# Fitting a helical minibinder to an ArsR/SmtB family transcription factor

An exposed stretch of helix offers a binder a long, largely greasy surface with charged side chains scattered along it. The chemical problem is to cover the nonpolar parts without crowding them or stranding a charge away from water. Here that surface belongs to a metalloregulator ArsR/SmtB family transcription factor from Agrococcus, and the binder is a 67-residue, two-helix miniprotein.

Target: MSEVLRKESEDDRVFKALASPIRRRMLDELKASEKTTGALCEALPELDRTTVLQHLRVLEDAALVTGRKVGRERHLSLSPMPIKRIHDRWIGDYMRAAVELFGELDAD

Starting binder: MSYSDAELEEILEEMLRGLYEMRDVFLALFDLVGGEDSEEILEEMLSEFNSVERFFERALREVRRRS

Here is the predicted structure of the unmutated complex.
Amino acid sequence: MSEVLRKESEDDRVFKALASPIRRRMLDELKASEKTTGALCEALPELDRTTVLQHLRVLEDAALVTGRKVGRERHLSLSPMPIKRIHDRWIGDYMRAAVELFGELDAD
Amino acid sequence: MSYSDAELEEILEEMLRGLYEMRDVFLALFDLVGGEDSEEILEEMLSEFNSVERFFERALREVRRRS
């Protein structure tokens, strides 16, 4: 039970993170190039730093953005791994259902 | 529950259509977050998809051959 709820919570974080025009704009900026936190804030001058950091936290909690500390700066980059993880789970379930219905028709 | 070959063909066609629709959804999601070095991850996703697609295509050909 708790494993199922934890997986649902992880997926919910991903979809919730993508459900914001601001966060999708932030993803577009990071897709163009890896950026420091400061550079990301500068790319969104209509937002104050606190707001950008709040959205960034949502993206990082979803594992869609990762940060690396290089010297005194934090470098941000995109990760598609949450999307791949969701896809692989779905496609595996889909194949399992198909095998149950059609697996004996022509295995070769 | 047993299915006729006509019913199996219809179910397989519907599932294959759904498979392609969901591929398009995942490609769109991947496009939102794909950065540098994401091409290998995309290829791994598509490889898994292609394996499942081949299963459905073989099953559909067999059902049509029998009917």

All structures and binding effects here are a model's predictions, plausible perhaps, but not measurements. Mutations are always in the binder, and each mutant is compared with the template, the best design so far.

## Around the target's Phe102 and Lys31

Ile11Leu/Phe55Ala leaves computed binding about level. Residue 11 shifts from the target's Phe102 to Leu101, while Ala55 gives up the ring's contacts with Met95, Ala98 and Val99 and touches Phe102 instead. Binder Ala59 also reaches Phe102, so repacking may offset the losses. The template stays.

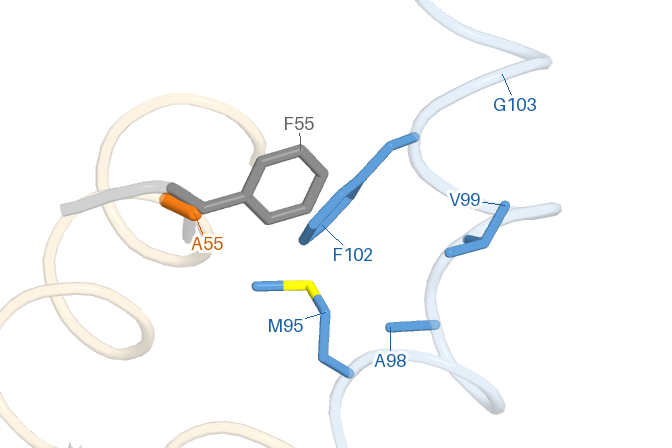
Phe55Ala beside Met95, Ala98, Val99 and Phe102, with the old side chain gray, the new one orange and target residues blue. Dashes in these pictures mark polar contacts in a single prediction; the description keeps to bonds found in a majority of the models.

Asp31Tyr/Arg66Tyr underperforms in silico. Tyr31 keeps the backbone hydrogen bond to the target's Lys31 but, being uncharged, cannot keep the salt bridge. Residue 66 loses its faint contact with target Leu105, and the first helix lets go of Phe102. Either mutation could be responsible.

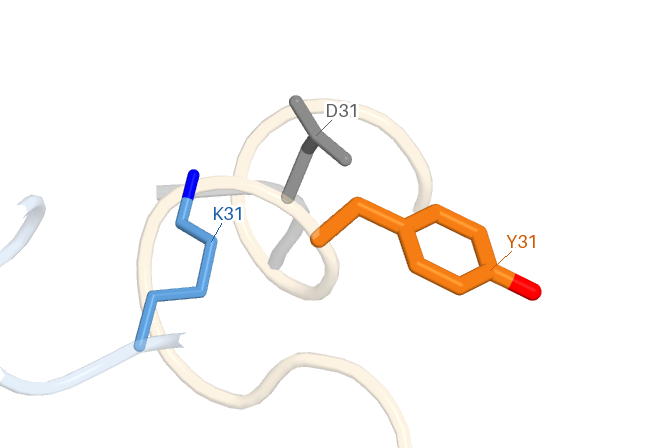
Asp31Tyr next to target Lys31.

Val63Ile makes no real predicted difference. Both side chains rest on the target's Leu105, and the extra carbon finds no new partner.

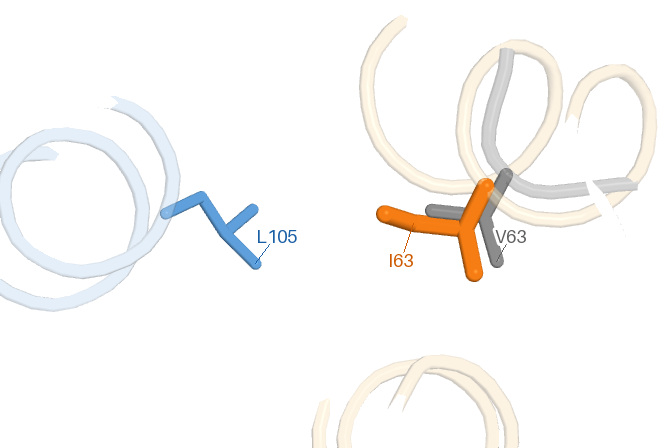
Val63Ile next to target Leu105.

Met15Glu is computed to be roughly neutral. Methionine lies across the target's Tyr94, Ala98 and Phe102, whereas glutamate only grazes Tyr94. That loss looks costly, though new contacts elsewhere, including binder Met22 against target Ile91, may compensate. Neither this mutation nor the previous one is kept.

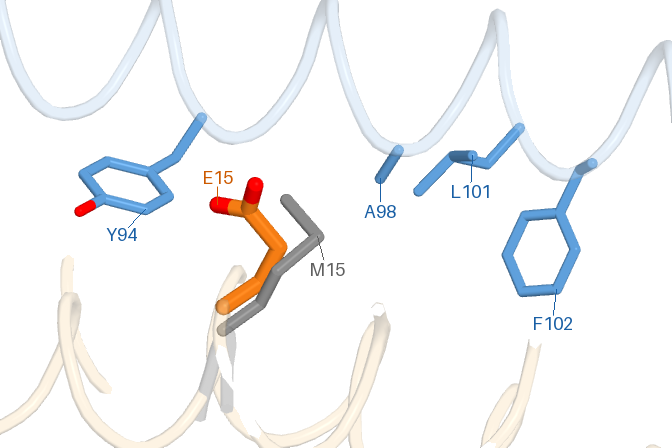
Met15Glu with target Tyr94, Ala98, Leu101 and Phe102.

With Leu12Met/Phe30Ser, computed binding goes down sharply. Met12 only brushes the target's Phe102 and Leu105, and the small, polar Ser30 loses the ring's contact with Pro80. Nonpolar packing thins at both ends of the interface, which probably explains the drop.

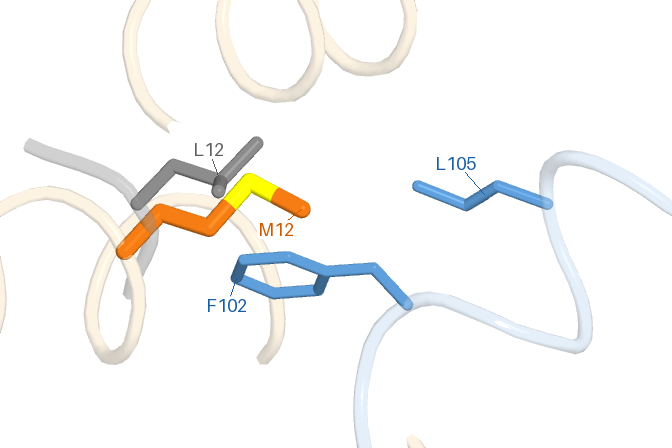
Leu12Met near target Phe102 and Leu105.

Leu12Ala/Leu29Ala outperforms the template in silico and replaces it. The alanines keep the leucines' partners, target Phe102 and Ile83 respectively, while binder Phe56 and Ala59 now reach Phe102 too. Smaller, helix-friendly side chains may let the binder settle more snugly, though the credit cannot be divided between them.

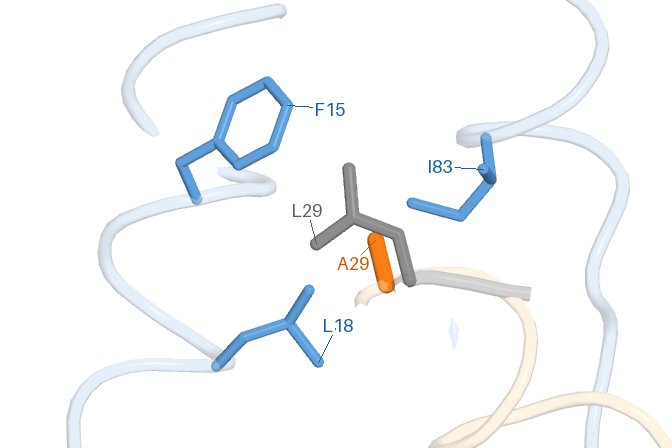
Leu29Ala with target Phe15, Leu18 and Ile83.

Phe56Leu is predicted to improve binding further and joins the template. Leucine retains the target's Ala98 and Phe102 but gives up Tyr94. A shorter contact list does not explain a gain; perhaps leucine fits this space with less strain than a rigid ring.

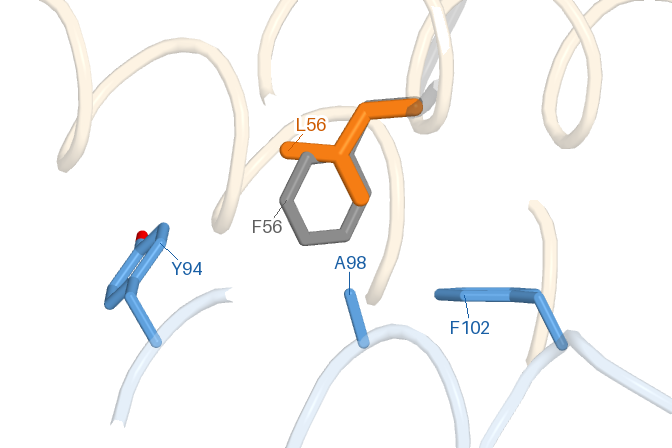
Phe56Leu with target Tyr94, Ala98 and Phe102.

## The His87 region and the ends of the interface

For Met45Ala/Phe49Trp, the predicted effect is strongly negative. Trp49 keeps phenylalanine's contacts with the target's His87, Trp90 and Ile91 and adds a hydrogen bond to His87. Ala45, however, loses Lys84 and a backbone hydrogen bond to His87. Binder Phe30 and Val33 also lose partners, suggesting that the redistributed bulk disturbs the fit some distance away.

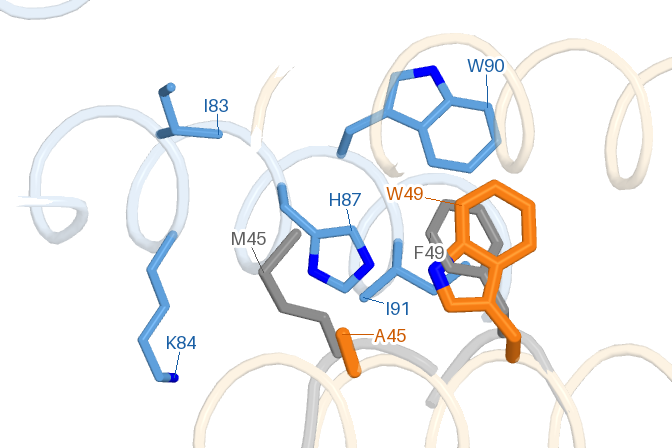
Met45Ala/Phe49Trp with target Lys84, His87, Trp90 and Ile91.

Gly18Pro/Glu48Val is computed to be unfavorable. Val48 removes a negative charge near the target's Asp88 and still touches Ile91, but loses His87. Residue 18 trades a glancing contact with target Tyr94 for one with Trp90. Proline lacks the amide hydrogen a helix needs, and valine is a mediocre helix former, so backbone strain may outweigh any electrostatic relief.

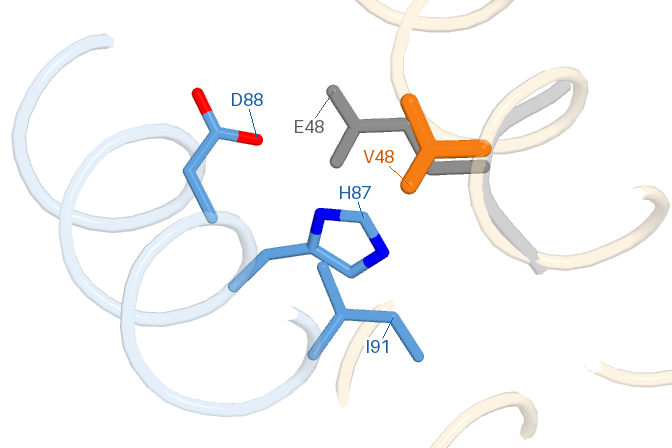
Glu48Val with target His87, Asp88 and Ile91.

Val33Tyr/Arg66Tyr underperforms by a wide margin in silico. Valine nestles among the target's Leu27, Leu64, Ser79 and Pro80. Tyrosine keeps only Leu27 of these, reaching Leu18 and Ile83 while binder Leu32 loses its hold on Leu18 and Arg24. The ring seems too large for this niche, although Tyr66 also gives up target Leu105.

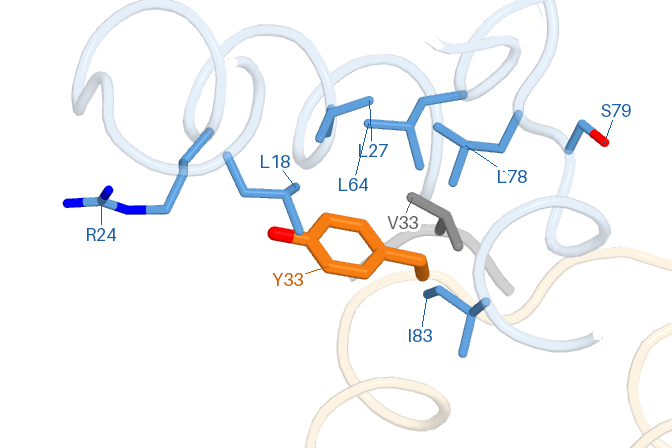
Val33Tyr among target Leu18, Leu27, Leu64, Ser79 and Ile83.

Ala12Val/Phe49Tyr is predicted to impair binding. Val12 still meets the target's Phe102. Tyr49 gains a hydrogen bond to His87 but loses Trp90, and binder Met45 loses its own hydrogen bond to His87. As with tryptophan, the new polar contact appears to be an exchange rather than a net gain.

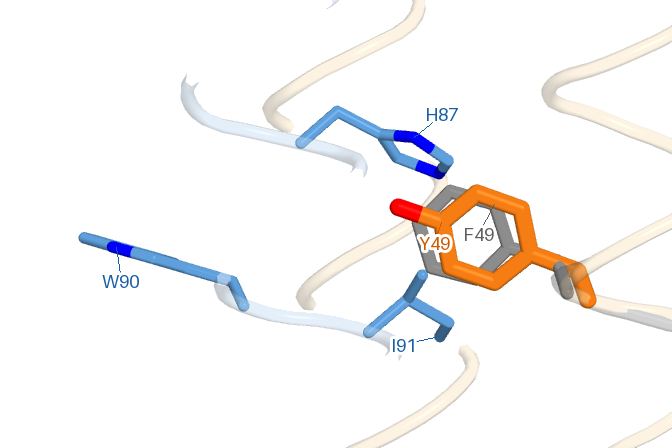
Phe49Tyr with target His87, Trp90 and Ile91.

Computed binding holds steady with Glu62Met. Methionine keeps the target's Leu105 and adds Asp106, which also forms a salt bridge with binder Arg58. These additions at the rim bring no clear benefit, and the template is unchanged.

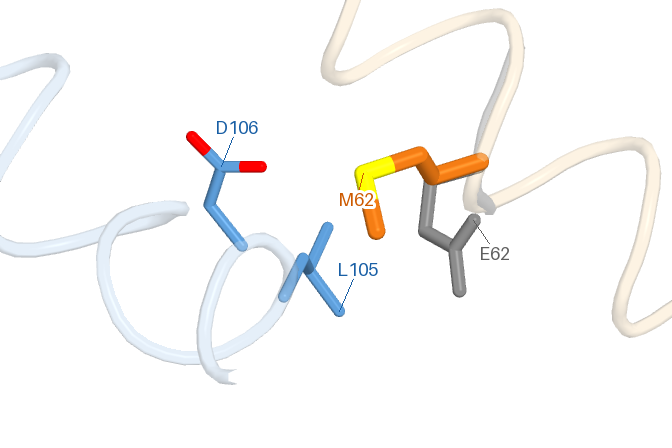
Glu62Met beside target Leu105 and Asp106.

## The Lys31 and Pro80 end and the neighboring helix

The predicted effect of Glu14Tyr/Asp31Ile is negative. Tyr14 skims the target's Tyr94, just as glutamate does. Ile31 preserves the backbone hydrogen bond to target Lys31 but forfeits the salt bridge, and binder Val33 slips from Leu64 and Ser79. The missing charge is a plausible cause.

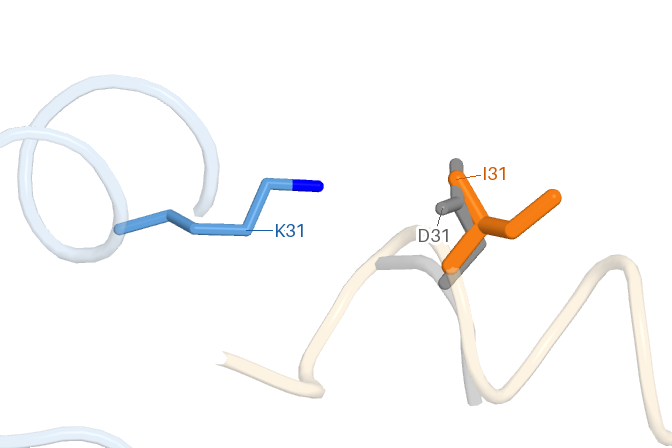
Asp31Ile next to target Lys31.

Phe30Trp performs about like the template in silico and is not adopted. Either ring covers the target's Pro80 and Ile83. The larger one seems to be accommodated, though binder Leu32 and Val33 lose touch with target Leu18 and Leu64, respectively.

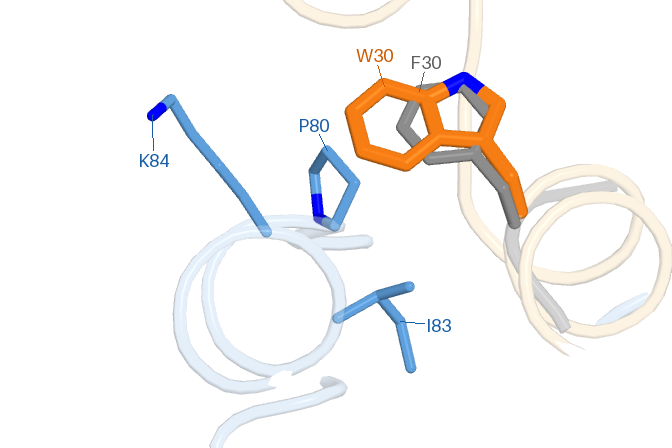
Phe30Trp with target Pro80, Ile83 and Lys84.

Computed binding goes down with Phe26Ser/Glu48Ala. Phe26 spans the target's Ile86, His87 and Trp90, while serine reaches only His87, with a hydrogen bond. Ala48 sheds the charge near Asp88 but also most of its packing. The polar gains probably cannot repay so much uncovered nonpolar surface.

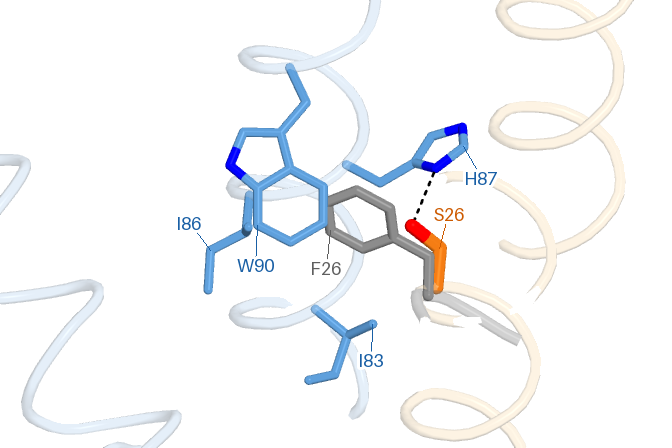
Phe26Ser with target Ile86, His87 and Trp90.

Leu32Val/Glu62Asp is predicted to weaken binding. The shorter Val32 keeps the target's Leu18 but swaps Arg24 for Leu27, which binder Val33 no longer touches. Asp62 loses target Leu105 and puts its negative charge close to Asp106. Both poorer packing and repulsion could contribute.

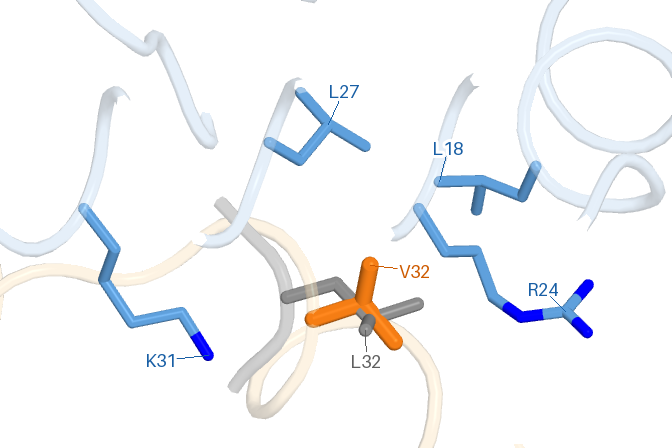
Leu32Val with target Leu18, Arg24 and Leu27.

Leu32Met has little predicted effect, so leucine stays. Methionine reaches the same target residues, Leu18 and Arg24, suggesting that either long nonpolar side chain can serve here.

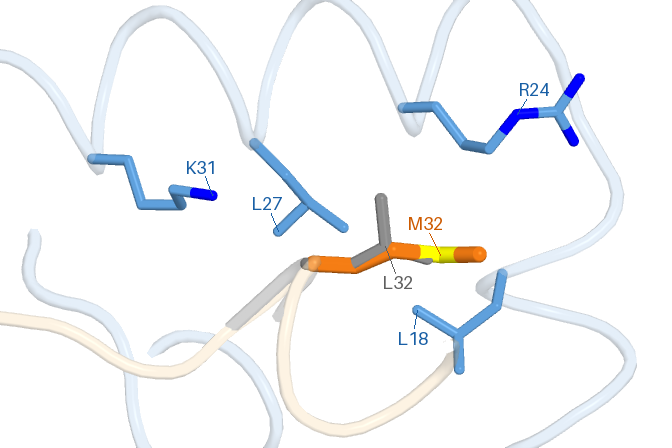
Leu32Met with target Leu18, Arg24 and Leu27.

## The target's long helix, from Pro80 to Phe102

Ser38Gly/Phe55Tyr is unfavorable by computation. Gly38 loses a marginal contact with the target's Pro80 and may loosen the binder's loop. Tyr55 keeps Met95, Ala98 and Val99 but loses Phe102. Since the earlier mutant with Ala55 is tolerated and touches Phe102, that contact may matter more than the ring, though the loop change could equally be the cause.

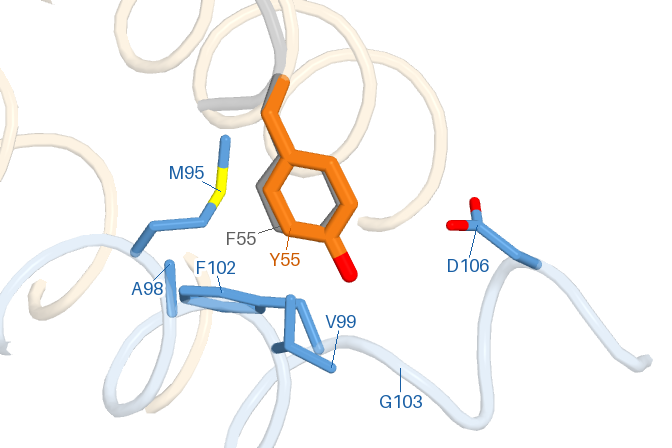
Phe55Tyr with target Met95, Ala98, Val99 and Phe102.

Asp31Phe/Phe49Leu underperforms in silico. Phe31 keeps only the backbone hydrogen bond to the target's Lys31, again without a salt bridge. Leu49 loses Trp90 and makes just fleeting contact with His87 and Ile91, apparently too small to fill the space phenylalanine occupies.

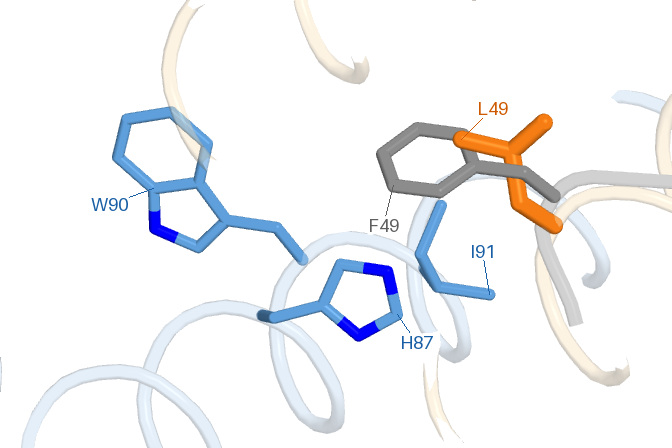
Phe49Leu with target His87, Trp90 and Ile91.

## What the target wants

The best design overall carries Leu12Ala/Leu29Ala/Phe56Leu. It is predicted to bind far better than the starting binder, with a confidently modelled interface.

Final binder: MSYSDAELEEIAEEMLRGLYEMRDVFLAAFDLVGGEDSEEILEEMLSEFNSVERFLERALREVRRRS

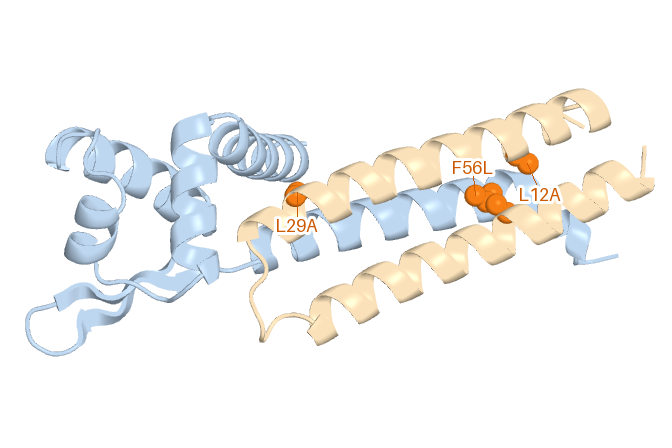
The final complex, with the target pale blue, the binder pale orange and side chains that differ from the start as orange spheres.

The predictions favor a continuous nonpolar face with carefully sized side chains. Binder Ala12, Leu56 and Ala59 gather around the target's Phe102, and Ala29 rests on Ile83. In the middle, they favor phenylalanine at binder positions 26 and 49 against target His87 and Trp90, with Met45 alongside.

Near the binder's loop, the favored pattern is an aromatic ring at 30 over target Pro80, leucine or methionine at 32, compact valine at 33, and aspartate at 31 to pair with target Lys31. Binder positions 15 and 63 look more forgiving.

The predictions argue against trading nonpolar packing for a lone hydrogen bond, crowding position 33, putting proline inside a helix, or placing aspartate at 62 near the target's Asp106. These warnings all come from paired mutations, so each is an inference. Of the individual changes, only Phe56Leu is shown to improve computed binding by itself.